Target, a DUF4136 domain-containing protein from unclassified Elusimicrobiota: MLVGAIAHSGEWSVFEDAFIRFEYPKSWRAVGPLAGEELSKPGYIVLSPESGGLPGPMDIYLTHKATFDTDPNIREKISRDLTGYVKDGWRLLGSTEQMTVPGGRCTLYRVESKQNEACPSGDDPKALCHNLRIQTECSTDSARRVSVTMLLTPYPELGKPAEDTRKQLGIYERFIKSLSFK

Starting design, a 64-residue minibinder: MKKYLERALAVLRSEKNEEIYKEAMELAKNEEGREKARKILRDRFGPDDGDDLFEALLEELRRR

The binder lies across target strands bearing Tyr44, Tyr61 and Arg133 and a helical stretch including Lys77, Asp81 and Asp88. All structures here are modeled, and every binding effect is a prediction. Swapped residues belong to the binder, and their contact partners to the target.

## Mutant 1

F45Q replaces a ring packed against target Tyr44 and Tyr61. D48A removes a salt bridge to Arg80. The main point is that the pair greatly weakens the predicted interaction. No reliable pose emerges, and either loss could be responsible.

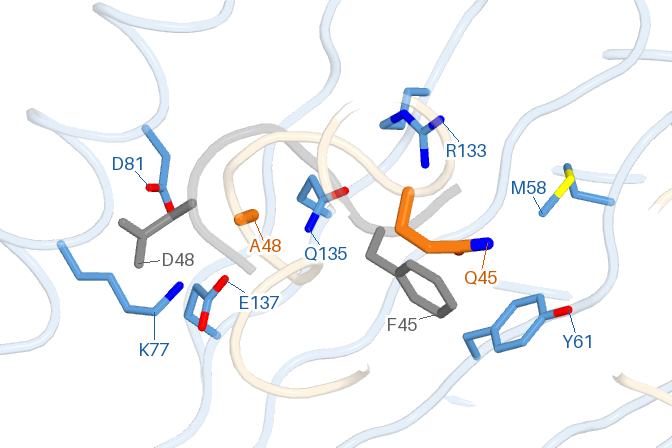
F45Q and D48A near target Tyr61 and Asp81, with old side chains gray, new ones orange and target residues blue. These views use one predicted model apiece and draw its polar contacts as dashes; some don't hold up in repeat predictions, and the text doesn't count them.

## Mutant 2

N17D, R44K, P47A and D48N are combined. Asn17 grazes the target, Arg44 bonds to Asp59 and Tyr61, Pro47 rests on Asp81, Gly84 and Tyr85, and Asp48 pairs with Arg80. In silico, affinity falls far below the working design's. Without a dependable pose, the cause is unresolved.

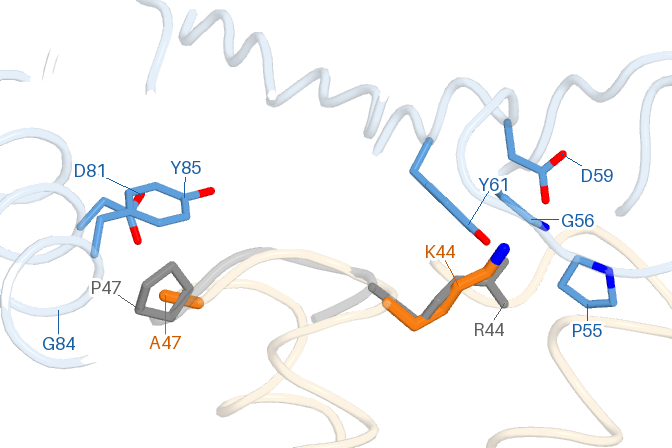
R44K and P47A, overlaid on the earlier pose, near target Asp59, Tyr61 and Tyr85.

## Mutant 3

D43E lengthens a residue whose backbone bonds to target Arg133, and P47F enlarges the one against Gly84. Together they seem to hurt modeled binding badly. The pose is uncertain, though phenylalanine may be too bulky here.

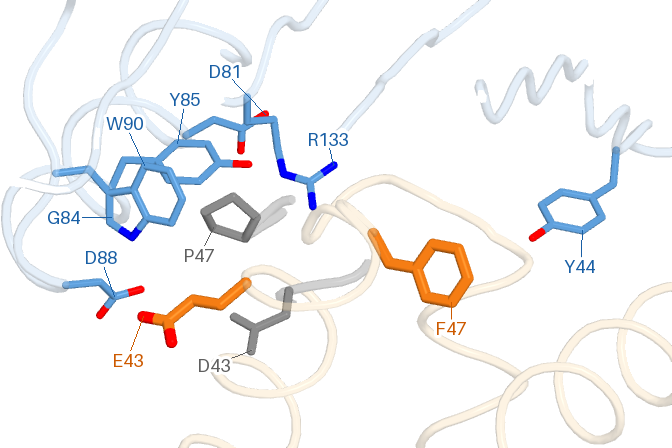
D43E and P47F near target Gly84, Tyr85 and Arg133.

## Mutant 4

N17M alters a marginal contact with target Val46 and Tyr61. D48Y replaces an acid that pairs with Arg80 but lies near the similarly charged Asp81. As a result, predicted affinity is gained, and this becomes the working design. Met17 packs on Tyr61, while Tyr48 lies against Pro72, Lys77 and Arg80 and keeps the backbone bond to Asp81. Added packing and reduced repulsion may both contribute.

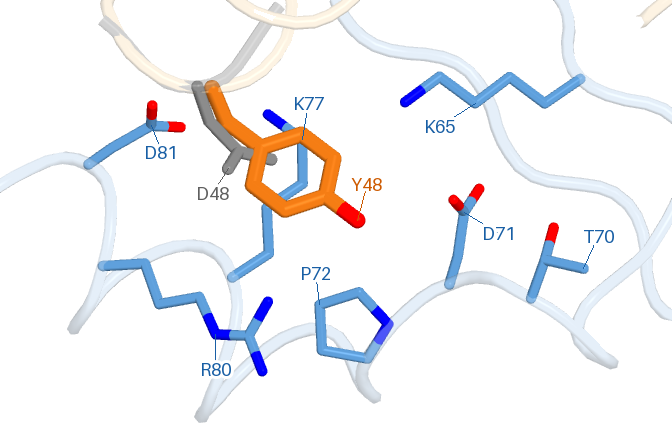
D48Y near target Pro72, Lys77, Arg80 and Asp81.

## Mutant 5

L53A shortens a leucine touching target Tyr44. The computed effect on binding is unfavorable. Ala53 makes no stable contact, and the pose shifts, separating binder Ala8 from Tyr44. Leucine probably helps seat the binder on this ring.

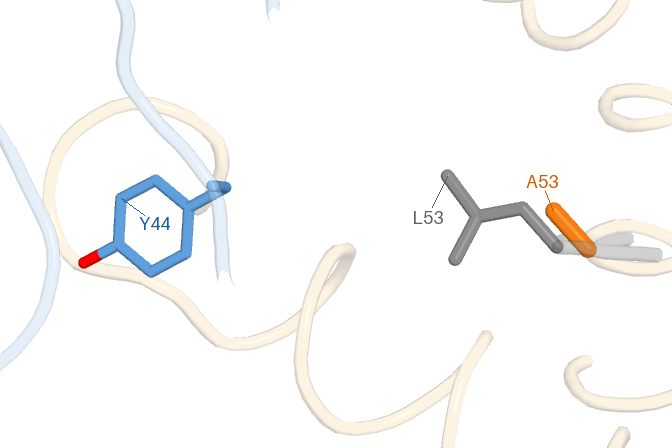
L53A beside target Tyr44.

## Mutant 6

P47L alone replaces the proline against target Asp81, Gly84 and Tyr85. Its predicted effect is strongly unfavorable, leaving no credible pose. Proline's compact shape and backbone constraint at the start of binder helix 4 may both matter.

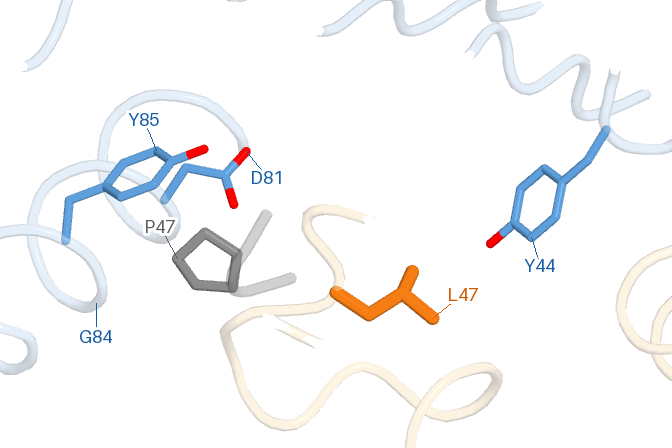
P47L, overlaid on the earlier pose, near target Asp81, Gly84 and Tyr85.

## Mutant 7

K2Y changes a residue that brushes target Thr70, and Y48N removes the ring against Pro72, Lys77 and Arg80. These swaps weaken the modeled interaction. Tyr2 finds no lasting partner, Asn48 only hydrogen-bonds to Asp81, and the binder shifts. Lost ring packing is a likely cause, though it is not isolated.

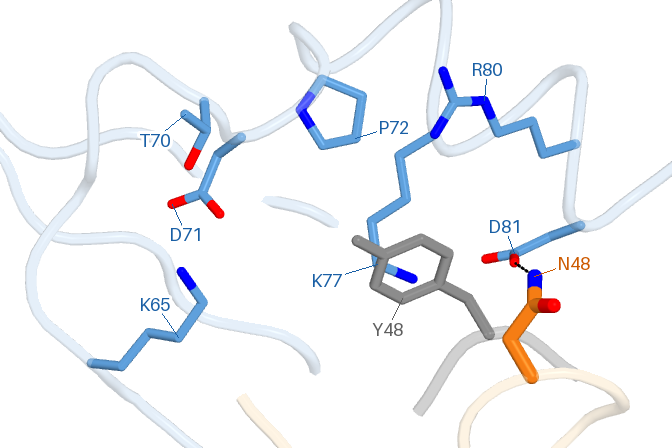
Y48N near target Pro72, Lys77, Arg80 and Asp81.

## Mutant 8

R42A removes a salt bridge to target Asp88, and P47D replaces the proline beside Asp81. Computed affinity declines steeply, with no trustworthy pose. The missing bridge, the missing proline or repulsion between acids could each explain this.

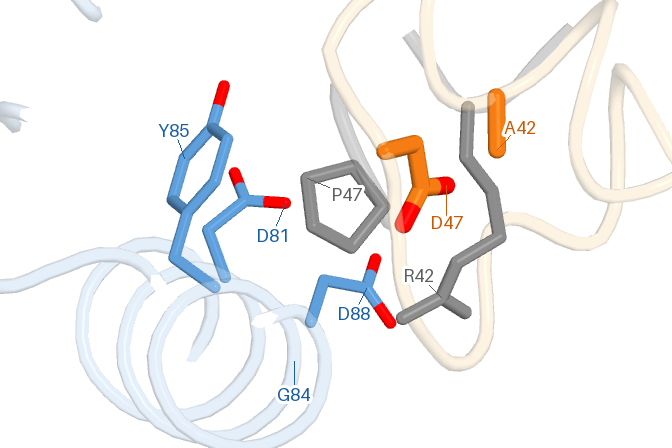
R42A and P47D, overlaid on the earlier pose, near target Asp81 and Asp88.

## Mutant 9

R7E reverses the charge of a residue that bonds to the backbone of target Pro42 and touches Lys41 and Gly43. It appears to hurt predicted binding. Glu7 only packs on Pro42, and the shifted binder loses its Asp49 salt bridge to target Lys65. In this background, those losses may outweigh any relief of repulsion from Lys41.

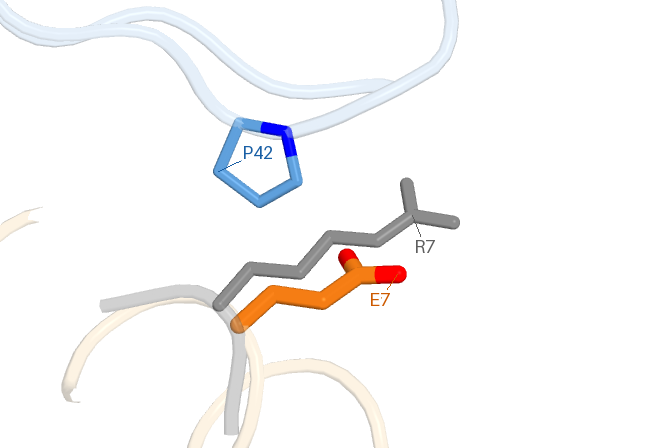
R7E near target Pro42, with the old binder overlaid on the new pose.

## Mutant 10

K2R, R42K, P47K and Y48F alter contacts with target Thr70, Asp88, Gly84 and Pro72, respectively. Much predicted affinity is lost, and the binder cannot be placed reliably. Three swaps are conservative, so suspicion falls on replacing Pro47.

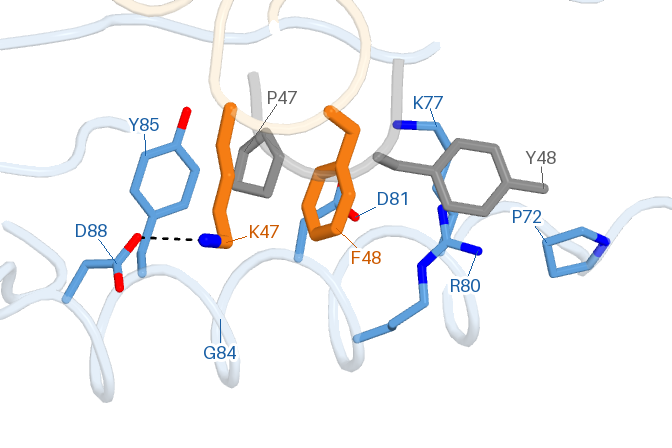
P47K and Y48F near target Pro72, Arg80 and Tyr85.

## Mutant 11

D43F replaces an acid whose only contact is a backbone bond to target Arg133. The modeled effect is favorable, and the swap is carried forward. The pose shifts, but the bond survives, and Phe43 packs against Trp90, Pro120, Asn131 and Leu151. The ring probably covers a largely nonpolar patch that aspartate leaves unused.

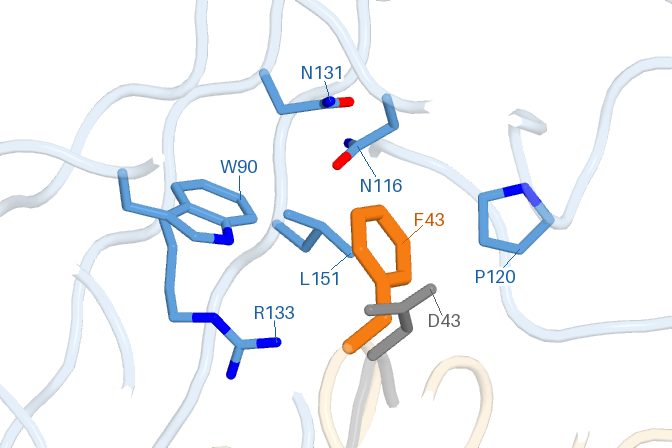
D43F near target Trp90, Pro120, Asn131 and Leu151.

## Mutant 12

K39R changes the partner of target Glu117, and F45S removes a ring from target Tyr44. The predicted effect is severely unfavorable, with no settled pose. Arginine preserves the charge, making lost aromatic packing the more plausible cause, although neither swap is tested alone.

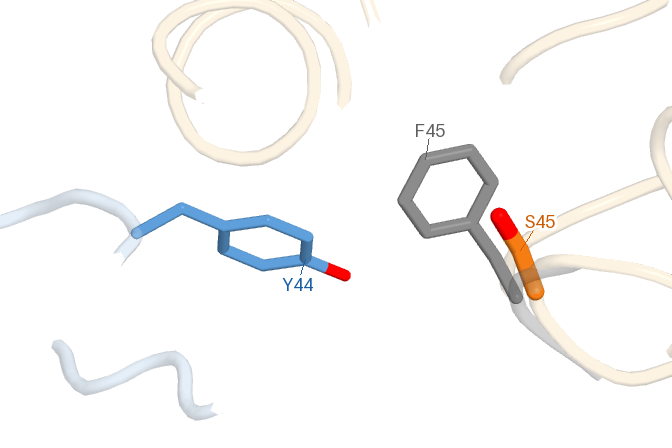
F45S beside target Tyr44.

## Mutant 13

K39R, at the Glu117 salt bridge, now accompanies R44H, which shortens a residue bonded to target Tyr61. The pair sharply weakens the computed interaction and yields no reliable pose. Histidine may lack the reach, but K39R, shared with the previous mutant, could also be responsible.

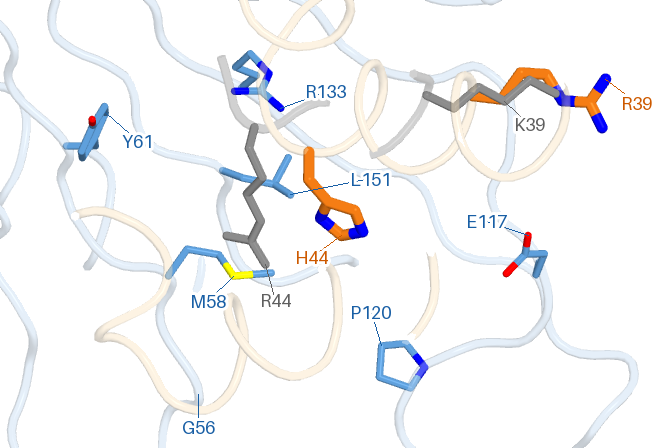
K39R and R44H near target Glu117 and Tyr61.

## Mutant 14

R7E, S14H, M17N and A24V are combined. Arg7 now touches target Pro42, Lys65 and Phe68, Ser14 grazes Tyr44, Met17 packs on Tyr44, Pro55 and Tyr61, and Ala24 has no stable partner. In silico, affinity improves, and all four swaps enter the working design.

His14 bonds to the backbones of target Val31 and Tyr44 and packs against both residues and Val46. Asn17 hydrogen-bonds to Tyr44, Glu7 touches Phe68, and Val24 still has no steady contact. The new hydrogen bonds plausibly help, but no swap can be credited individually. R7E, predicted to be harmful alone earlier, may be helpful here or merely offset.

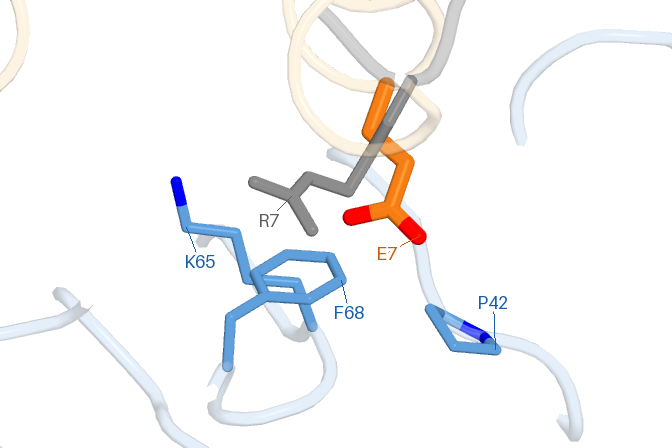
R7E near target Pro42, Lys65 and Phe68.

## Mutant 15

H14I and K16I replace residues that bond to the target backbone, His14 at Val31 and Tyr44 and Lys16 at Gly53. They seem to hurt modeled binding severely. Ile14 only packs on Tyr44, Ile16 disengages, and binder Asn17 loses its hydrogen bond. This loop likely needs polar side chains, since isoleucine's cannot form such bonds.

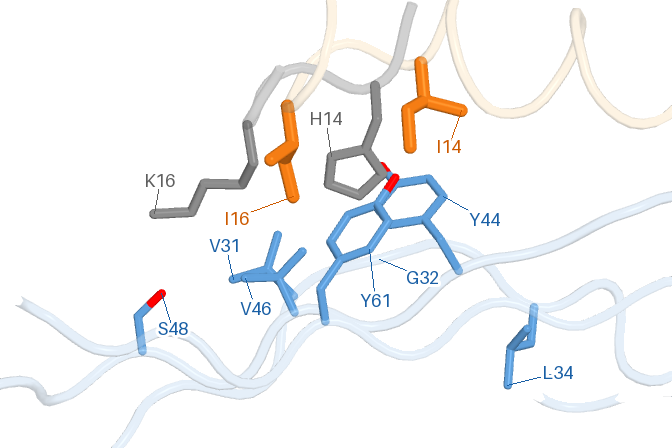
H14I and K16I near target Val31, Tyr44 and Val46.

## Mutant 16

Y4I, H14Q and F43Y alter contacts with target Phe68, Val31 and Trp90, respectively, while G46F enlarges a glycine skimming Asp81, Tyr85 and Arg133. The result is a large loss of predicted affinity and no dependable pose. Crowding at binder position 43 or 46 is one unconfirmed possibility.

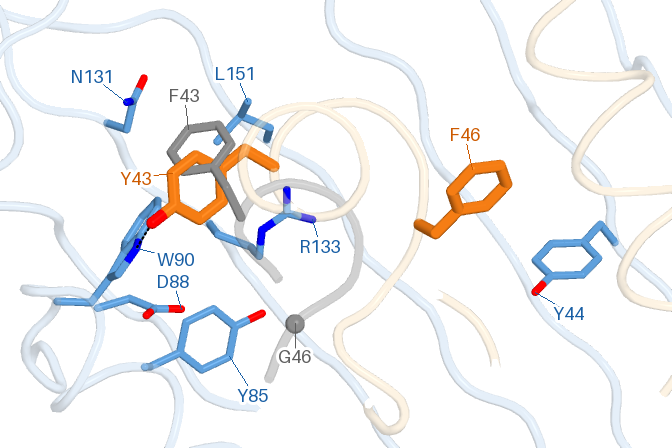
F43Y and G46F near target Tyr85, Trp90 and Arg133.

## Mutant 17

A10S, E15R, R44E and Y48F are combined. Ala10 has no stable partner, Glu15 touches target Val31, Arg44 bonds to Tyr61, and Tyr48 lies against Pro72, Lys77 and Arg80. The computed effect is unfavorable, so the working design stands. Phe48 keeps the tyrosine's contacts and Arg15 bonds to the Gly32 backbone, but Glu44 loses Tyr61. That loss may outweigh the gains.

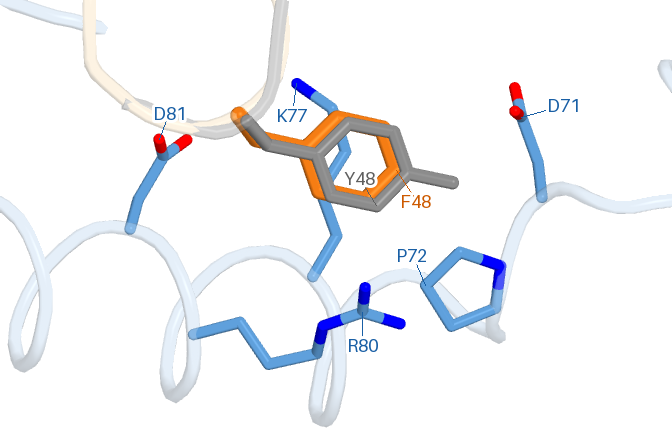
Y48F near target Pro72, Lys77 and Arg80.

## Final design

The best design overall is mutant 14: MKKYLEEALAVLRHEKNEEIYKEVMELAKNEEGREKARKILRFRFGPYDGDDLFEALLEELRRR

It carries R7E, S14H, A24V, D43F and D48Y, with position 17 back to asparagine. Its interface is confidently modeled, and it is predicted to bind far better than the starting design.

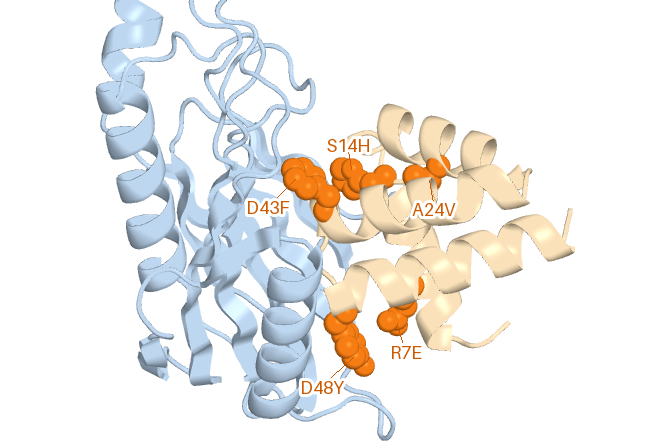
The final complex, with the target pale blue, the binder pale orange and changed side chains as orange spheres.

The predictions favor two aromatic anchors on the binder: Phe43 against target Trp90, Asn131 and Leu151, and a ring at position 48 against Pro72, Lys77 and Arg80. Between them, they favor Pro47 against the target helix. They also favor a polar binder loop, with His14, Lys16 and Asn17 hydrogen-bonding around target Val31, Tyr44 and Gly53, and a leucine at binder position 53.

On weaker evidence from combined swaps, the models favor keeping binder Arg42 for target Asp88, Arg44 for Tyr61, and a ring at position 45. They argue against replacing Pro47, shrinking Leu53 or Tyr48, and making the loop nonpolar.